Designing a nanobody against a CARD domain-containing protein

Our target is a CARD domain-containing protein from Cyanobacteriota, or possibly one domain of it.

Target sequence: MNASTLRQLWSLIEDTHTNILLEVNDAELIQQLLRRLENQKLISSEEMKVIRAYISSRLPLIRDLAMLRRGCT

Starting nanobody, numbered sequentially along its chain: EVQLVESGGGLVQPGGSLRLSCAASGFPVEEYLMSWVRQAPGKGLEWIGVILIEGYAFYNPSLKSLVTISRDNSKNTLYLQMNSLRAEDTATYYCARGGYGISELLNRGGGIWGQGTTVTVSS

Folding the sequences together gives this model.
Amino acid sequence: MNASTLRQLWSLIEDTHTNILLEVNDAELIQQLLRRLENQKLISSEEMKVIRAYISSRLPLIRDLAMLRRGCT
Amino acid sequence: EVQLVESGGGLVQPGGSLRLSCAASGFPVEEYLMSWVRQAPGKGLEWIGVILIEGYAFYNPSLKSLVTISRDNSKNTLYLQMNSLRAEDTATYYCARGGYGISELLNRGGGIWGQGTTVTVSS
Repeated sequence: MNASTLRQLWSLIEDTHTNILLEVNDAELIQQLLRRLENQKLISSEEMKVIRAYISSRLPLIRDLAMLRRGCT
Repeated sequence: EVQLVESGGGLVQPGGSLRLSCAASGFPVEEYLMSWVRQAPGKGLEWIGVILIEGYAFYNPSLKSLVTISRDNSKNTLYLQMNSLRAEDTATYYCARGGYGISELLNRGGGIWGQGTTVTVSS
């Protein structure tokens, strides 16, 4: 997965409402992020598998960042 | 052998600025999630921010305007720039190589930590 795609993904995560990041289950959150990323660029089946695995491995970090956002607002 | 050594702490007056360093050995800092964490006397751990492998940094929202995390890959060193320091910023500051979550990192068994450098903000 290239640096441009990673930058786009993290930007999408930052733009996602906190309640979605915290309240949607793992599978649905991954799917929503992938759909939003696909709206921005064409992604092959092989790239999709790599991006899905990346998001899955980062879910604890994503949830924790969202919790910090909510705790400050 | 993997090691992190923080430095740059000391006494600073309110409103002052300070840059902390974290020298890493045994691994390249650009290949891991690297965080700054602090602990004020008598309090729990407070996460400051993380720099991703991609070079993006994310911060605790309560500290976002006061801190900047950067790294110098040629020196294998992580930095924490702190500005407009207040008495409540008095703490021991740690850098850490974590896994995939802040909660994992804040349980100090979940990552590689330095021994810390102490910052005292006092007039």

Every structure and effect on binding here is a prediction model's presumably sensible guess, and none is measured.

1. We begin with F58Y in the binder's CDR2 loop and Y100W in CDR3, a pair predicted to be harmful. One mutation adds a hydroxyl to an aromatic ring, and the other brings in a larger ring system. Neither the starting nanobody nor this variant can be placed reliably on the target, so contacts cannot explain the difference. The starting sequence remains our template, the best design so far.

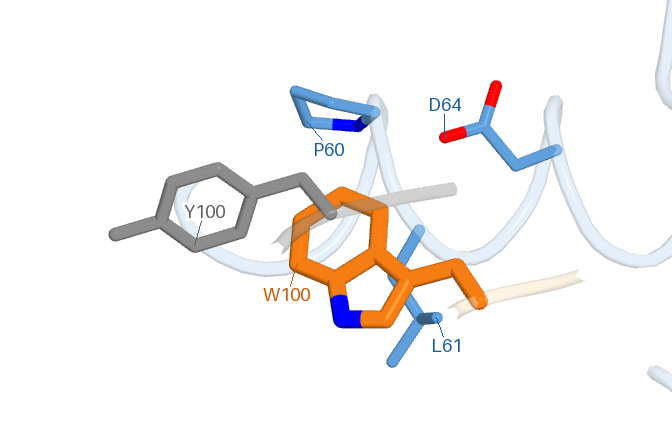
Y100W near target Pro60, Leu61 and Asp64, with the old binder laid onto the new pose, the old side chain gray, the new one orange and target residues blue. Dashes in these pictures mark polar contacts in a single prediction; the text counts only contacts that most of the models share.

2. Next come Y56F in CDR2 and S103L in CDR3, which together are predicted to be helpful. The binder now takes up a definite position. Its Phe56 rests against the target's Leu6, Arg7 and Trp10, while its Leu103 lies against target Asp64, Met67 and Leu68. Both mutations remove a hydroxyl and make the side chain more hydrophobic, which plausibly suits these helical surfaces, though we cannot divide the credit. This variant becomes the template.

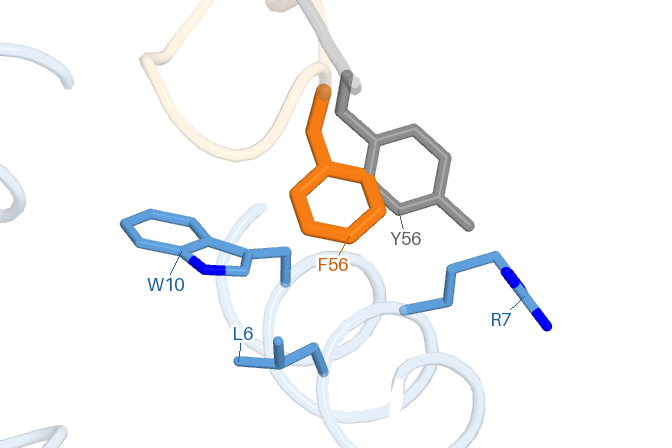
Y56F beside target Leu6, Arg7 and Trp10.

3. Combining E54L and F58I, both in CDR2, is predicted to be very harmful. In the template, binder Glu54 makes a hydrogen bond to target Tyr54 and a salt bridge with target Arg58, while binder Phe58 lies against target Trp10, Glu14 and Leu65. The variant has no dependable placement. Leucine cannot make those polar interactions, and isoleucine lacks the broad aromatic face, so either loss could be responsible.

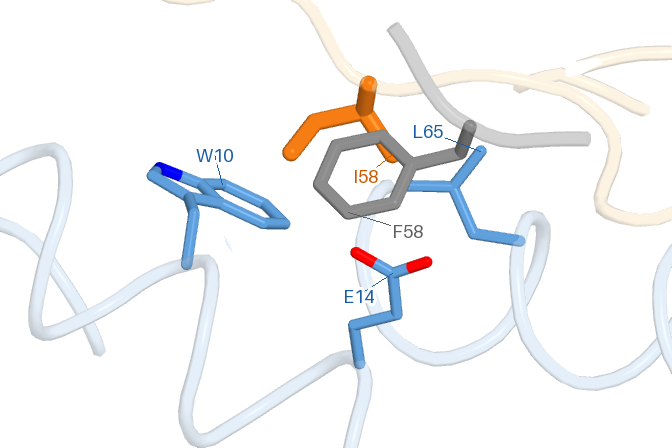
F58I with target Trp10, Glu14 and Leu65.

4. With L52Y in CDR2 and L106W in CDR3, the predicted effect is strongly harmful. The template's Leu52 nestles against target Trp10 and Leu61, whereas its Leu106 only grazes target Leu68. Once both become large aromatics, the binder's position is uncertain. Tyrosine may be too bulky for the space leucine occupies, but the new tryptophan could also be at fault.

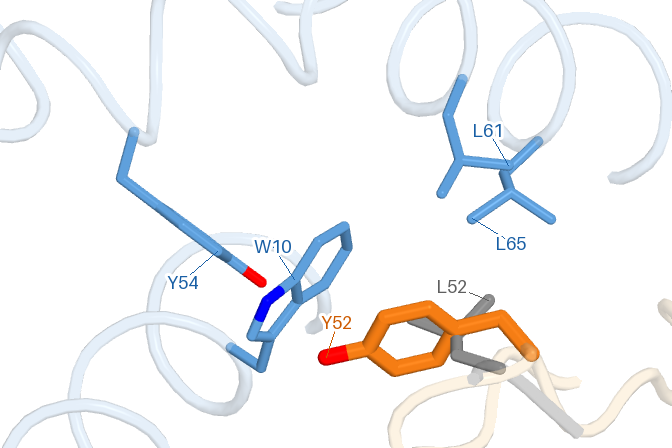
L52Y among target Trp10, Tyr54, Leu61 and Leu65.

5. The CDR2 pair L52M and F56D is predicted to be very harmful. Methionine puts a longer, more flexible chain where the binder meets target Trp10 and Leu61. Aspartate replaces the ring covering target Leu6, Arg7 and Trp10 with a small charged group. No reliable complex emerges, suggesting that any attraction to target Arg7 fails to make up for the lost hydrophobic packing.

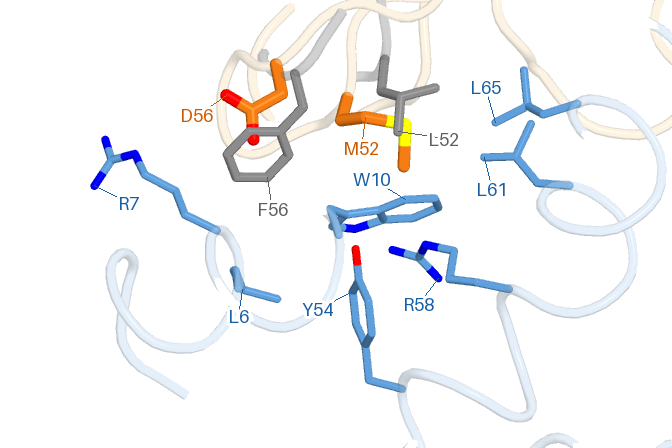
L52M and F56D, with target residues including Leu6, Arg7, Trp10 and Leu61.

6. Now take L33M in CDR1 with F56T in CDR2: the prediction is that they are severely harmful. Binder Leu33 sits against target Leu61 in the template, and binder Phe56 covers the patch around target Trp10. The variant has no settled position. Threonine is uncharged but small and polar, so it probably covers that patch poorly, although the methionine's share is unknown.

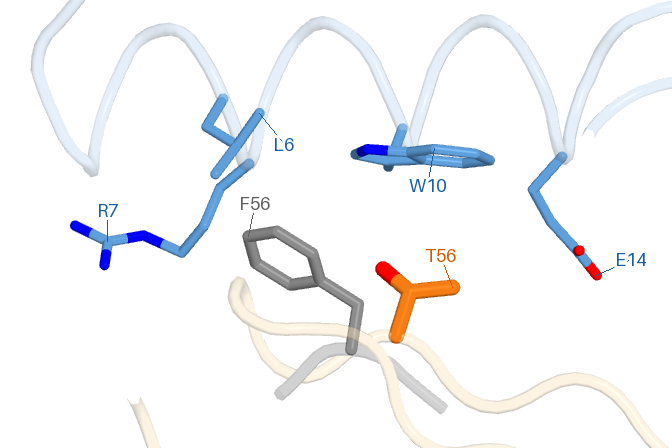
F56T near target Leu6, Arg7, Trp10 and Glu14.

7. Making F56Q and F58H together in CDR2 is predicted to do great harm. Both of the template's phenylalanines touch target Trp10, and with them replaced, the binder cannot be placed with confidence. Glutamine has no ring, and histidine's is smaller and more polar. A reasonable inference is that this tryptophan prefers broad, nonpolar neighbours.

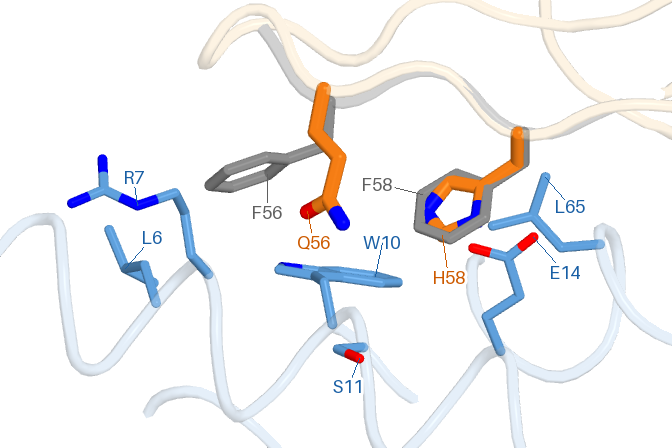
F58H and F56Q near target Leu6, Trp10, Glu14 and Leu65, with the variant laid onto the template's pose.

8. This variant pairs L52Y in CDR2 with L103I in CDR3, and the change is predicted to be harmful. In the template, Leu52 meets target Trp10 and Leu61, and Leu103 meets target Asp64, Met67 and Leu68. The variant's placement is too doubtful to give new contacts. Tyrosine may crowd its site, while isoleucine, though as hydrophobic as leucine, branches closer to the backbone and may fit differently.

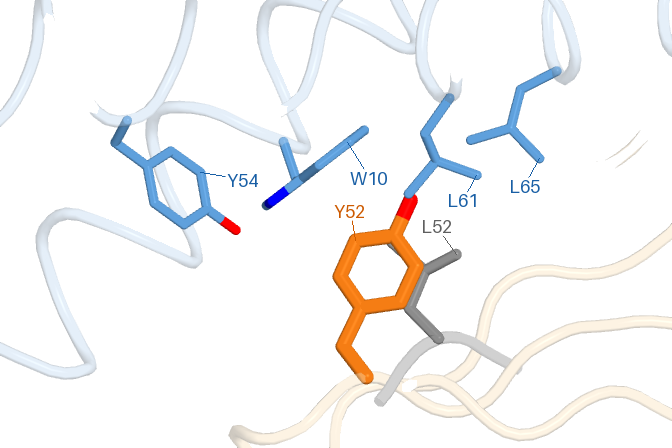
L52Y shown with target Trp10, Tyr54, Leu61 and Leu65.

9. For L52F and E54K, both in CDR2, the predicted result is very harmful. Phenylalanine adds bulk where the binder meets target Trp10 and Leu61. Lysine reverses the charge of binder Glu54, the salt-bridge partner of target Arg58. The complex is no longer well defined, plausibly through charge repulsion, crowding or both.

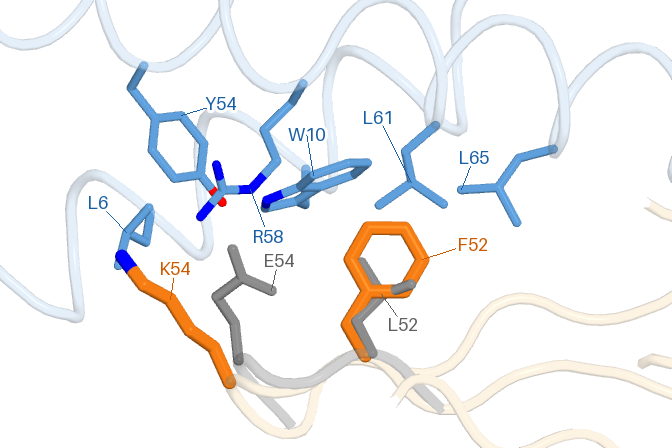
L52F and E54K near target Trp10, Tyr54, Arg58 and Leu61, with the variant superimposed on the template's pose.

10. E54G in CDR2, joined by L106M in CDR3, is predicted to be highly harmful. Glycine removes the side chain that bonds to target Tyr54 and Arg58, and it can loosen the loop. The binder loses its clear orientation. Since the template's Leu106 only brushes target Leu68, the missing glutamate is the likelier cause, though this pair cannot prove it.

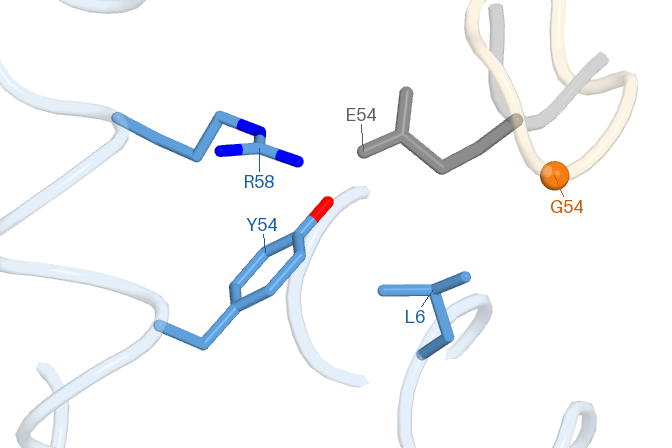
E54G beside target Leu6, Tyr54 and Arg58.

11. Here we have I53T in CDR2 and Y100K in CDR3, predicted to be very helpful. Binder Ile53 has no consistent contact with the target, but Thr53, with its added hydroxyl, hydrogen-bonds to target Arg58. Binder Tyr100 only skims target Asp64, whereas Lys100 lies against target Pro60 and forms a backbone-to-backbone hydrogen bond with target Leu61. Lysine makes no salt bridge here, so its slender shape may matter more than its charge. Either mutation could drive the gain, and both enter the template.

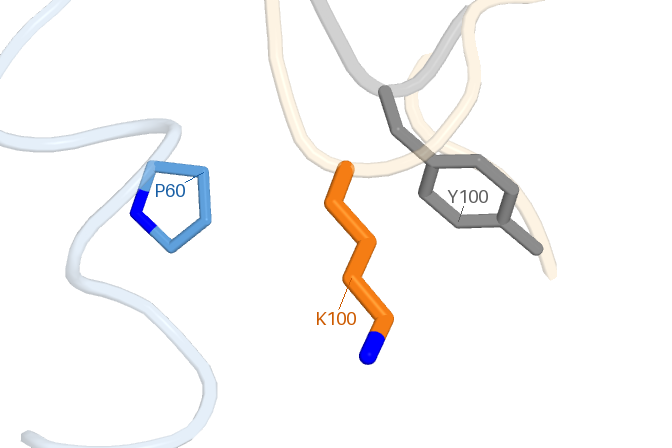
Y100K next to target Pro60.

12. Within CDR3, G101A plus L103K is predicted to be very harmful. Binder Gly101 lightly touches target Pro60, Leu61 and Asp64, while alanine keeps no steady contact. Binder Leu103 lies against target Asp64, Met67 and Leu68, with a backbone hydrogen bond to that aspartate, but lysine merely grazes the first two. Binder Lys100 also loses its contacts, suggesting that the loop shifts. New contacts evidently do not compensate: binder Trp47 and Leu106 meet target Cys72 and Leu68 respectively, and binder Lys64 forms a salt bridge with target Glu14. Trp47 meanwhile leaves target Leu65.

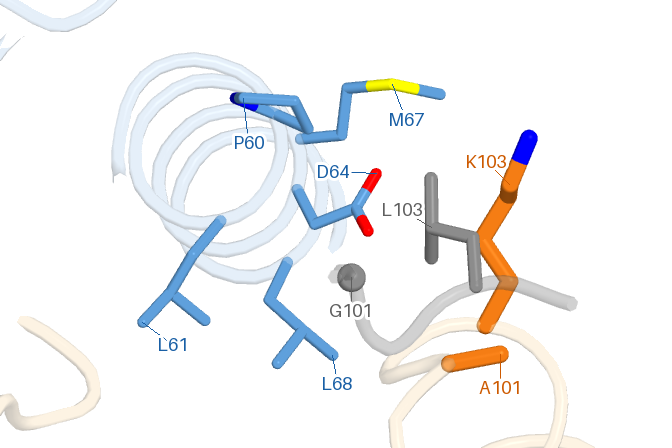
L103K and G101A with target Pro60, Leu61, Asp64, Met67 and Leu68.

13. Introducing F58V in CDR2 and K100V in CDR3 has a strongly harmful predicted effect. Binder Val58 still reaches target Trp10 and Leu65, but no longer Glu14. Binder Val100 lies against target Asp64 and Leu65, giving up the contact with target Pro60 and the backbone bond to target Leu61. Binder Leu33 also loses hold of that leucine. Together these losses appear to outweigh a new salt bridge between binder Lys64 and target Glu14.

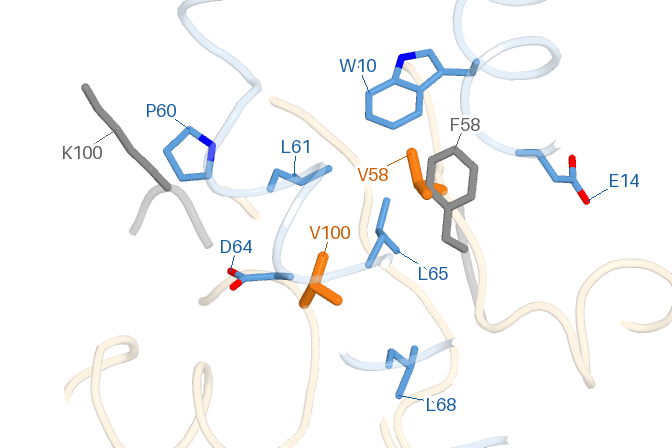
F58V and K100V, with target residues including Trp10, Glu14, Pro60, Asp64 and Leu65.

14. In CDR2, E54H with F56P is predicted to be severely harmful. Binder His54 only brushes target Leu6, without glutamate's bonds to target Tyr54 and Arg58. Binder Pro56 keeps contact with target Trp10 but loses Leu6 and Arg7. Nearby, binder Leu52 parts from target Leu61, and binder Thr53 loses its hydrogen bond to target Arg58. Proline's constrained backbone may spread the disturbance along the loop.

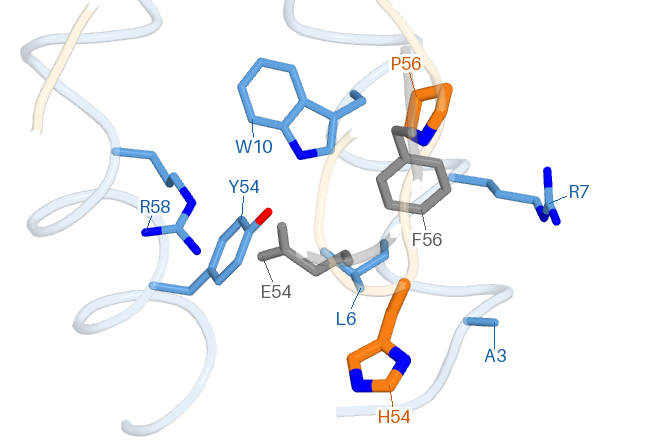
E54H and F56P near target Leu6, Arg7, Trp10, Tyr54 and Arg58.

15. When E54M in CDR2 accompanies K100V in CDR3, the change is predicted to be very harmful. Methionine is roughly as long as glutamate, but cannot reproduce its salt bridge with target Arg58 and is a poor hydrogen-bond partner for target Tyr54. Valine replaces the lysine that engages target Pro60 and Leu61. No trustworthy arrangement remains, which suggests that hydrophobic character alone is insufficient at one or both positions.

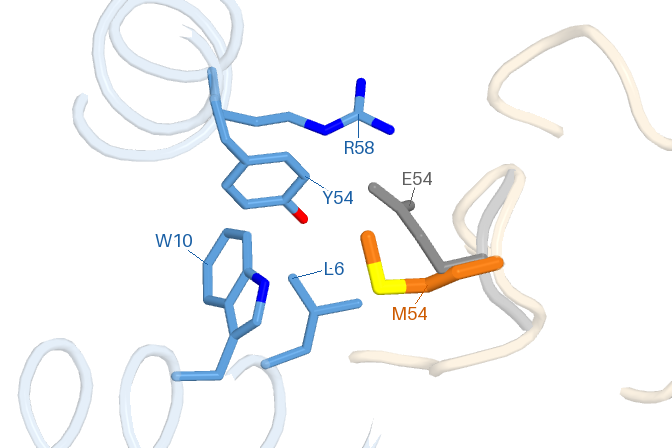
E54M near target Leu6, Trp10, Tyr54 and Arg58, with the variant laid onto the template's pose.

16. L33D in CDR1 and L52I in CDR2 are together predicted to be helpful. The binder trades Leu33's contact with target Leu61 for a salt bridge from Asp33 to target Arg58. Binder Ile52 preserves leucine's packing against target Trp10 and Leu61. The added charge pairing is an appealing explanation, but isoleucine's shape may contribute too. Both mutations are kept.

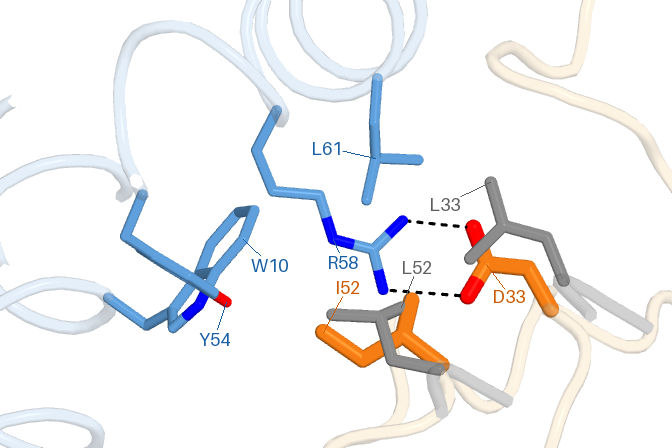
L52I and L33D with target Trp10, Tyr54, Arg58 and Leu61.

The best design overall carries L33D, L52I, I53T, Y56F, Y100K and S103L. It is predicted to be a large improvement on the start, with a confidently modelled interface.

Final sequence: EVQLVESGGGLVQPGGSLRLSCAASGFPVEEYDMSWVRQAPGKGLEWIGVIITEGFAFYNPSLKSLVTISRDNSKNTLYLQMNSLRAEDTATYYCARGGKGILELLNRGGGIWGQGTTVTVSS

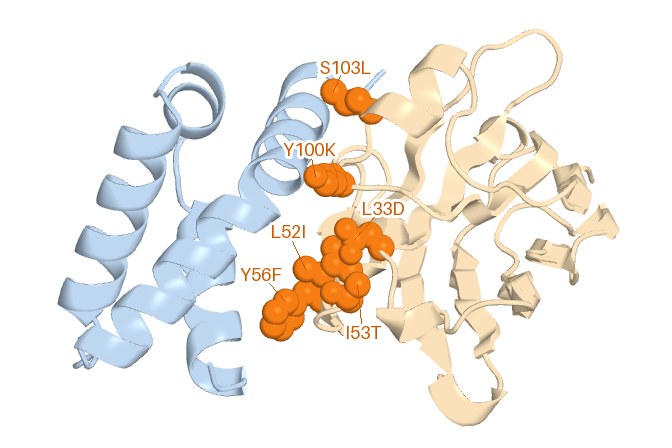
The whole final complex, with the target pale blue, the binder pale orange and side chains that differ from the start as orange spheres.

So what does this target want? Around target Trp10, the predictions favor hydrophobic cover from CDR2: phenylalanines at binder positions 56 and 58, and isoleucine or leucine at 52. Around target Arg58, they favor acidic and hydrogen-bonding partners, namely binder Asp33, Thr53 and Glu54, with the glutamate also reaching target Tyr54.

Along the target's helical stretch from Pro60 to Leu68, they favor a close-fitting CDR3, where Lys100, Ile102 and Leu103 combine packing with backbone hydrogen bonds and Gly101 stays small. The binder's framework extends this surface, with Trp47 against target Leu65 and Leu68, Asn60 against target Cys72, and Pro61 against target Arg69.

Because the mutations come in pairs, each warning is an inference. Still, the predictions favor a binder that avoids aromatics or methionine at 52, loss of the acid at 54, smaller or polar replacements at 56 and 58, valine at 100, and a positive charge at 103.